Interviewer: The starting design is an antibody Fv against a Streptomyces restriction endonuclease.

Target sequence: MVRRGPAQHVLQPHDYQQIVLQLTGHARAVAADVQRHAQQLSADNPRRAHADVVLEEAEQRLAVPLEGTAACAQNRARVVRDLYSRLDRLTEASPAAHA

Starting design: VH: EVQLVESGGGLVQPGGSLRLSCAASGFTLFFYRMNWVRQAPGKGLEWVGEIKNAANSYTTHYAESVKGRFTISRDDSKNSLYLQMNSLKTEDTAVYYCARAPFIARKGTSYYSRQMPWGQGTTVTVSS VL: DIVMTQTPLSLSVTPGQPASISCKSSQSLLNSDGYTLLNWVLQKPGQSPQRLIYEVSNRASGVPDRFSGSGSGTDFTLKISRVEAEDVGVYYCMQSYPHWTFGQGTKLEIK

How does it sit?

Designer: All structures and binding effects here are computed, not measured. Numbering runs sequentially along each chain, and binder residues are labelled heavy or light.

The heavy chain does most of the work, on a largely helical surface. In CDR-H1, heavy F30 rests on target R28 and A32, while heavy F31 nestles among target A31, A58, E59 and L62. CDR-H2 hydrogen-bonds to target Q35, R36 and Q39, and CDR-H3 reaches target A43, L55 and E56. Light D33 forms a salt bridge with target R48.

Interviewer: What happens with heavy N53M+A55N?

Designer: Heavy N53 hydrogen-bonds to target Q35, and heavy A55 lies against the same residue. The pair is expected to hurt, so the start remains the current lead. The variant cannot be placed reliably, but methionine cannot reproduce the amide's hydrogen bonding, and asparagine may crowd the alanine's spot.

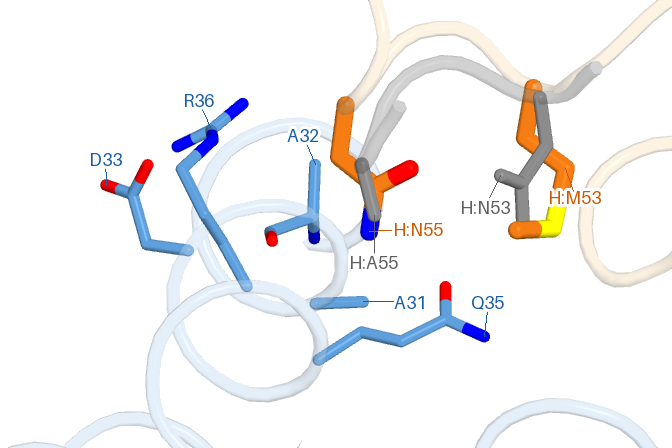
Heavy N53M+A55N near target A32, Q35 and R36, with old side chains gray, new ones orange and target residues blue. These views use one predicted model apiece and draw its polar contacts as dashes; only those that persist from model to model count as bonds in the text.

Interviewer: And heavy S113H + light Y35W?

Designer: Heavy S113 grazes target E56, and light Y35 leans on target A43. Predicted affinity falls. No dependable pose emerges; both replacements add bulk, and either might fit poorly.

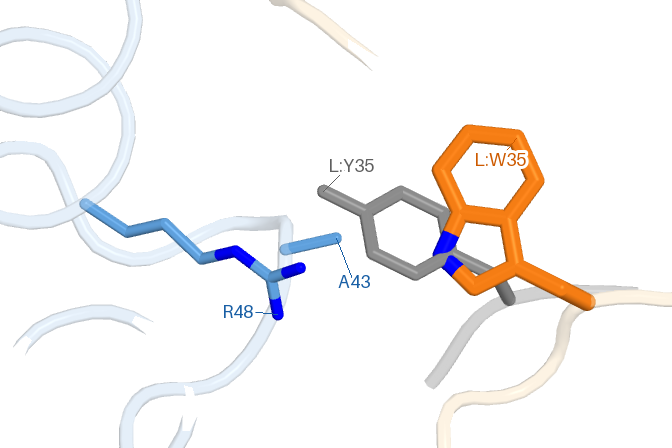
Light Y35W beside target A43 and R48.

Interviewer: How does heavy F31W+Y112L fare?

Designer: Heavy F31 occupies the mostly nonpolar patch around target A58 and L62, and heavy Y112 lies against target E56. This design is computed to be unfavorable. Its geometry is uncertain. Tryptophan may be too large for the patch, though the leucine could also be responsible.

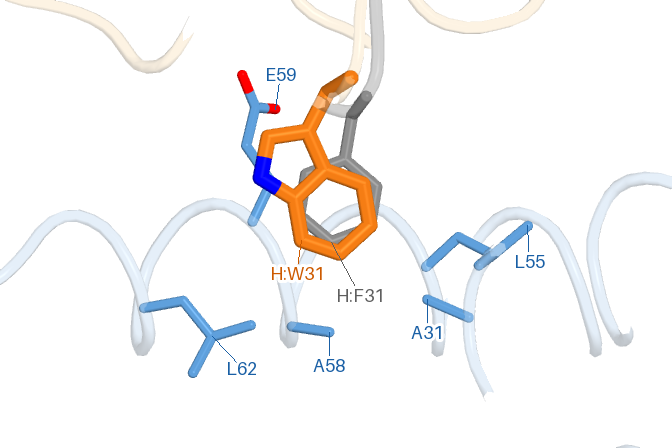
Heavy F31W among target A31, L55, A58, E59 and L62.

Interviewer: What about heavy F30M+S113D?

Designer: Heavy F30 covers target R28 and A32, while heavy S113 just reaches target E56. The combination is expected to reduce affinity. Without a trustworthy pose, I can only suspect the loss of the ring or repulsion between aspartate and target E56.

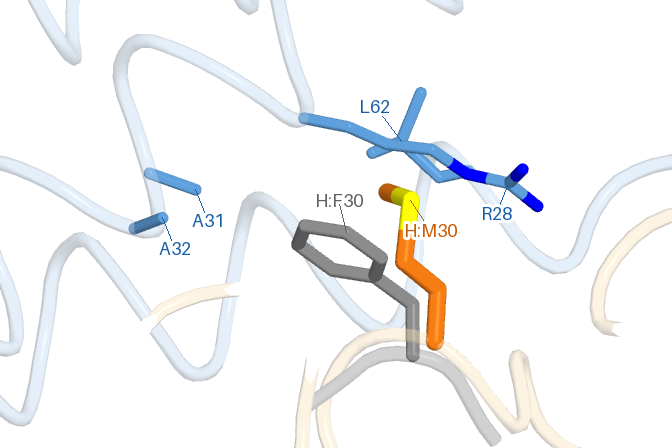
Heavy F30M near target R28, A31, A32 and L62.

Interviewer: What does heavy Y112R do?

Designer: The tyrosine rests against target E56. Predicted affinity rises sharply, and this becomes the current lead. The arginine forms a salt bridge with target E59, so a positive charge probably suits this acidic stretch. Elsewhere, heavy F31 gains a backbone hydrogen bond to target Q35 and picks up target L55, which heavy F103 releases. Heavy A55 now meets target R36.

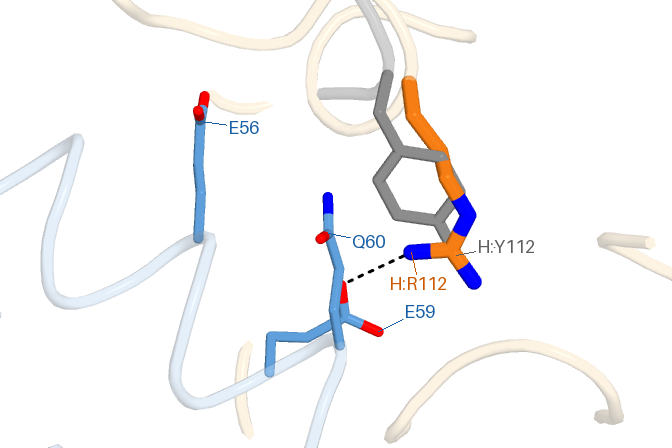
Heavy Y112R with target E56, E59 and Q60.

Interviewer: How about heavy F31R+T109Y?

Designer: Heavy F31 sits among target A31, L55, A58, E59 and L62; heavy T109 skims target V53 and E56. The pair is predicted to be severely damaging. Its placement is unresolved, but putting a charge into that mostly nonpolar patch is a plausible cost. The tyrosine's share is unknown.

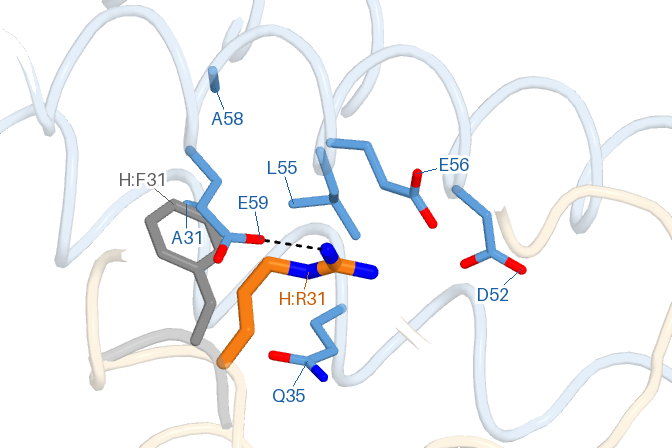
Heavy F31R near target A31, L55, A58 and E59.

Interviewer: And heavy T28K+R112K?

Designer: Heavy T28 hydrogen-bonds with target E59 and the backbone of target A63, and heavy R112 pairs with target E59. Predicted affinity falls steeply. There is no reliable structure to inspect. Lysine keeps arginine's charge but lacks its broad hydrogen-bonding group, and replacing the threonine may disrupt close polar contacts. Either could matter.

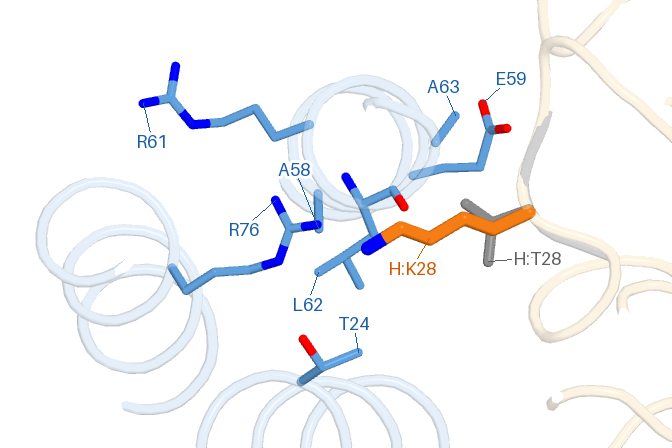
Heavy T28K near target E59, R61, L62 and A63.

Interviewer: What comes of heavy A105V+T109L?

Designer: Heavy A105 only brushes target D52, as heavy T109 does target V53 and E56. The replacements are predicted to be tolerated, without a gain, and are not carried forward. Valine stays marginal, and leucine settles on target V53. Heavy Y32 loses a hydrogen bond to target E59, perhaps offsetting the added packing.

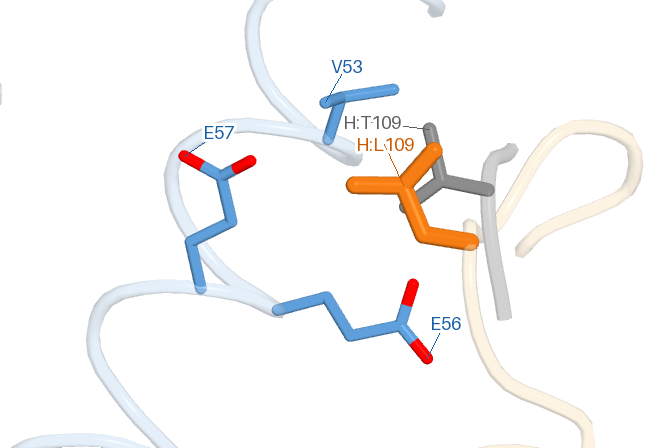
Heavy T109L beside target V53, E56 and E57.

Interviewer: What about heavy F30Q+A55L?

Designer: Heavy F30 lies over target R28 and A32, and heavy A55 fits against target A32, Q35 and R36. This is expected to hurt badly. No convincing pose results. Leucine may overfill a tight spot against the helix, while glutamine gives up a flat nonpolar surface.

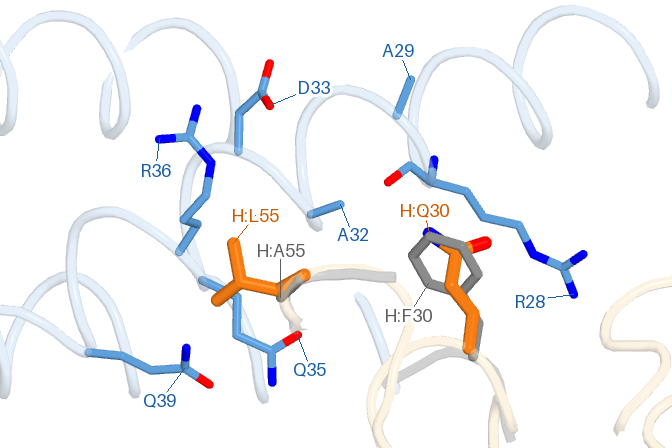
Heavy F30Q+A55L along target R28, A32, Q35 and R36.

Interviewer: And heavy T109L alone?

Designer: The threonine has only glancing contact with target V53 and E56. Predicted affinity is essentially unchanged, and the current lead stands. Leucine spreads across target D52, V53 and E56, but heavy F31 leaves target L55 and heavy Y32 loses its hydrogen bond to target E59. The gains and losses may cancel.

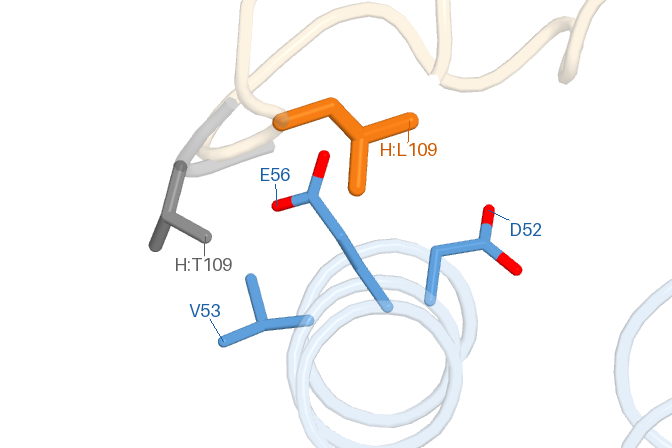
Heavy T109L with target D52, V53 and E56.

Interviewer: How does heavy T109S+Y111E fare?

Designer: Heavy T109 sits at the fringe by target V53 and E56, and heavy Y111 has no persistent target contact. The pair is expected to enhance affinity, and it joins heavy R112 in the current lead. Serine merely grazes target E56, and glutamate makes no lasting contact. Heavy F103 regains target L55, while heavy T28 trades its hydrogen bonds with target E59 and A63 for one to target R28 and packing against target L62. The direct contacts don't explain the gain, and neither replacement can take sole credit.

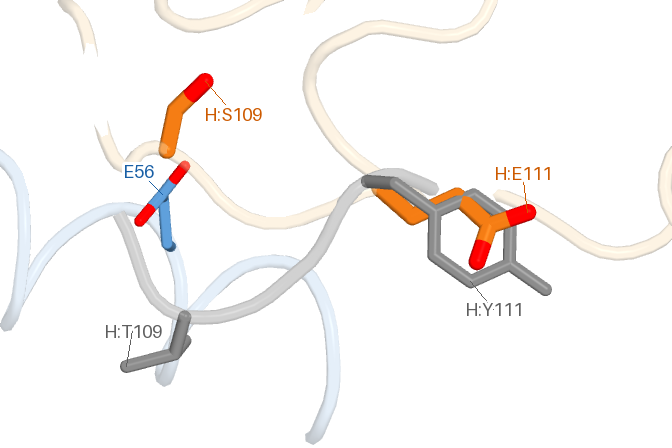
Heavy T109S+Y111E with target E56.

Interviewer: What happens with heavy I104R?

Designer: The isoleucine lies against target D52 and E56. The replacement is computed to be strongly unfavorable. Arginine gives up that packing and only brushes target R48, while heavy Y32 loses its hydrogen bond to target E59 and heavy F103 its contact there. Despite the nearby acids, this position seems to need nonpolar shape more than positive charge.

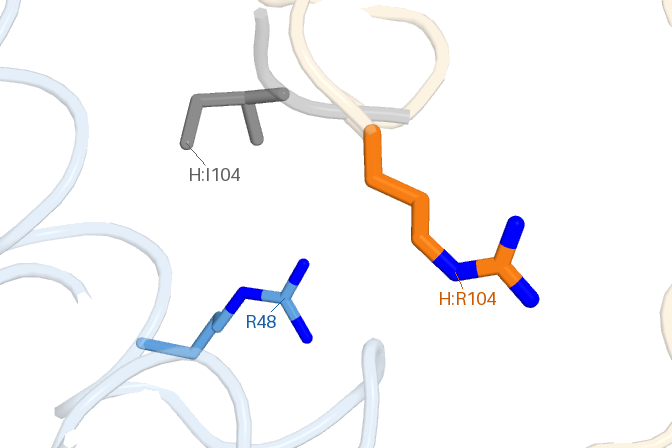
Heavy I104R with target R48.

Interviewer: And heavy S109L?

Designer: The serine makes slight contact with target E56. Predicted affinity falls. Leucine reaches target D52, but heavy R112 no longer packs against target E59. Leucine roughly matches threonine in the earlier background yet trails serine here, which hints that a very small residue leaves the loop better seated.

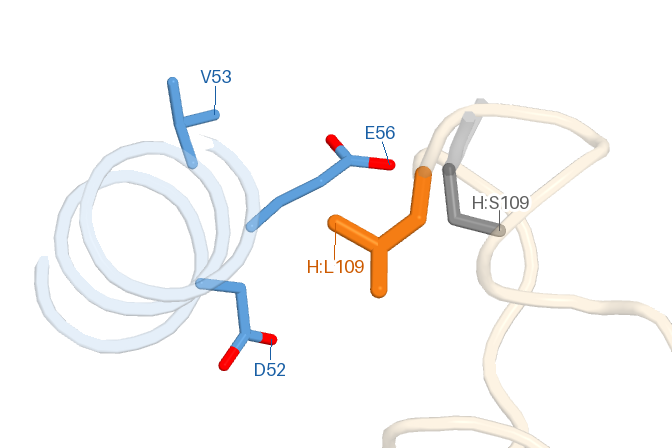
Heavy S109L near target D52, V53 and E56.

Interviewer: What about the two together, heavy I104R+S109L?

Designer: Heavy I104 rests on target D52 and E56, with heavy S109 at the edge of the latter. The design is expected to reduce affinity. Arginine sits close to target R48, suggesting repulsion, while leucine covers target D52 and E56. That cover may explain why the predicted loss is smaller than with arginine alone.

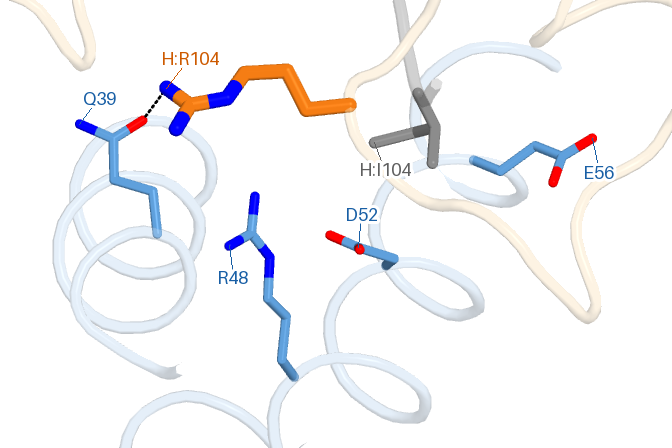
Heavy I104R among target Q39, R48, D52 and E56.

Interviewer: What does heavy F30H+S113Y do?

Designer: Heavy F30 contacts target R28 and A32. In the current lead, heavy S113 sits against target E56 and hydrogen-bonds to it. The pair is predicted to be very damaging. The binding arrangement is uncertain, but tyrosine may not fit the serine's space, and histidine is a smaller, more polar substitute for phenylalanine.

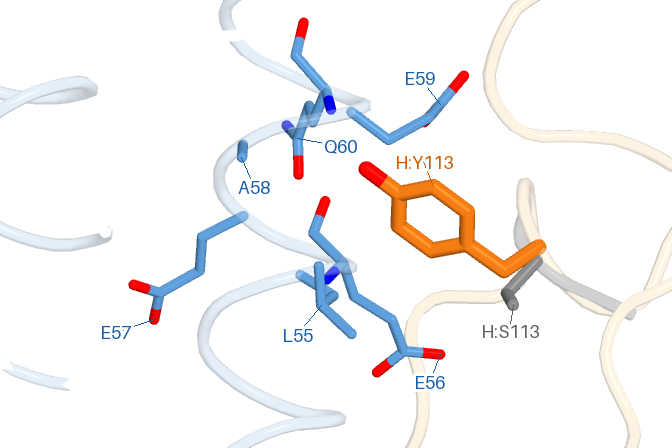
Heavy S113Y near target L55, E56, E59 and Q60.

Interviewer: How about heavy Y32M+I104L?

Designer: Heavy Y32 lies against target E59 and hydrogen-bonds to it; heavy I104 meets target D52 and E56. Predicted affinity holds about level, so the current lead stays. Both new residues preserve that packing, although methionine loses the hydrogen bond. Elsewhere contacts reshuffle: heavy N53 loses its bond to target Q35, for instance, while the backbone of heavy D76 gains one to target R28. Similar packing may be enough at these positions.

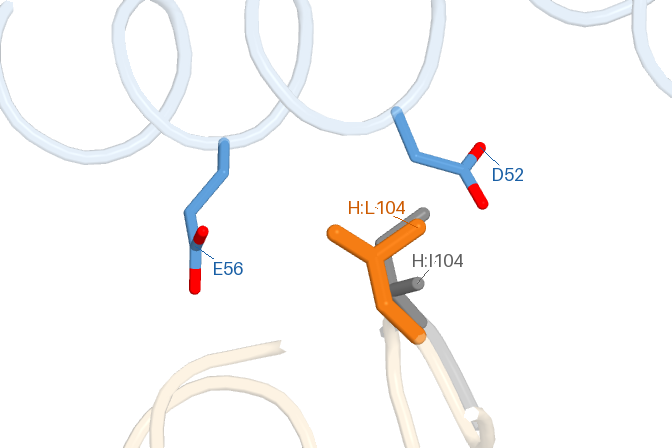
Heavy I104L beside target D52 and E56.

Interviewer: And heavy G108Y?

Designer: The glycine has no stable contact with the target. The replacement is expected to hurt. Tyrosine only skims target A49 and E56, while heavy I104 loses target D52, heavy F103 loses target E59, and heavy Y32 loses its hydrogen bond there. The loop may depend on glycine's small size or flexibility.

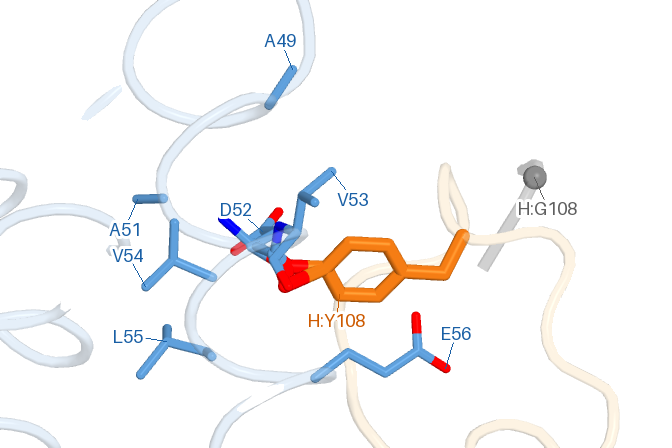
Heavy G108Y near target A49, D52, V53 and E56.

Interviewer: Which design comes out best overall?

Designer: The one carrying heavy T109S+Y111E+Y112R. Its predicted affinity is far above the start's, and its interface is modelled with confidence.

Final design: VH: EVQLVESGGGLVQPGGSLRLSCAASGFTLFFYRMNWVRQAPGKGLEWVGEIKNAANSYTTHYAESVKGRFTISRDDSKNSLYLQMNSLKTEDTAVYYCARAPFIARKGSSERSRQMPWGQGTTVTVSS VL: DIVMTQTPLSLSVTPGQPASISCKSSQSLLNSDGYTLLNWVLQKPGQSPQRLIYEVSNRASGVPDRFSGSGSGTDFTLKISRVEAEDVGVYYCMQSYPHWTFGQGTKLEIK

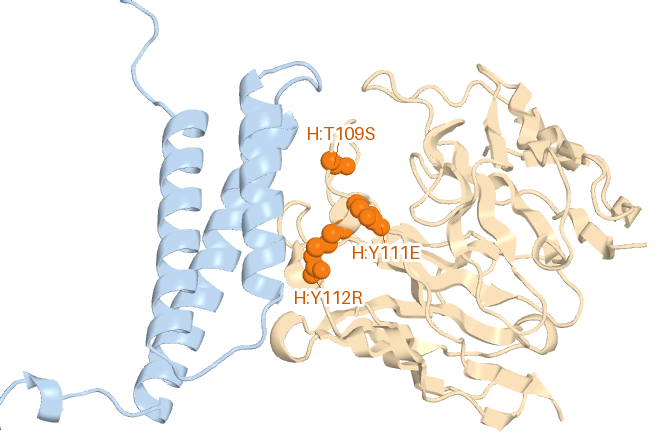
The whole final complex, with the target pale blue, the binder pale orange and the side chains of heavy S109, E111 and R112 as orange spheres.

Interviewer: What does this target want from a binder?

Designer: Most clearly, the predictions favor arginine at heavy 112, paired with target E59. They also favor heavy S109 and E111 together, an aliphatic side chain at heavy 104 against target D52 and E56, and glycine over tyrosine at heavy 108.

They support keeping phenylalanine at heavy 30, over target R28 and A32, and at heavy 31, in the patch around target A58 and L62. The same goes for small residues at heavy 55 and 113 and the amide of heavy N53 by target Q35, though all this evidence comes from paired replacements. The modelled interface also includes heavy F103 against target L55, a hydrogen bond from heavy N56 to target Q39, and salt bridges from heavy R106 to target D52 and light D33 to target R48, none tested by replacement.

The predictions discourage positive charge at heavy 104 near target R48, and probably charge in the nonpolar patch or bulk where small residues lie close to a helix. Extra contact alone is not enough: leucine at heavy 109 touches more of the target without improving on the current lead's predicted affinity.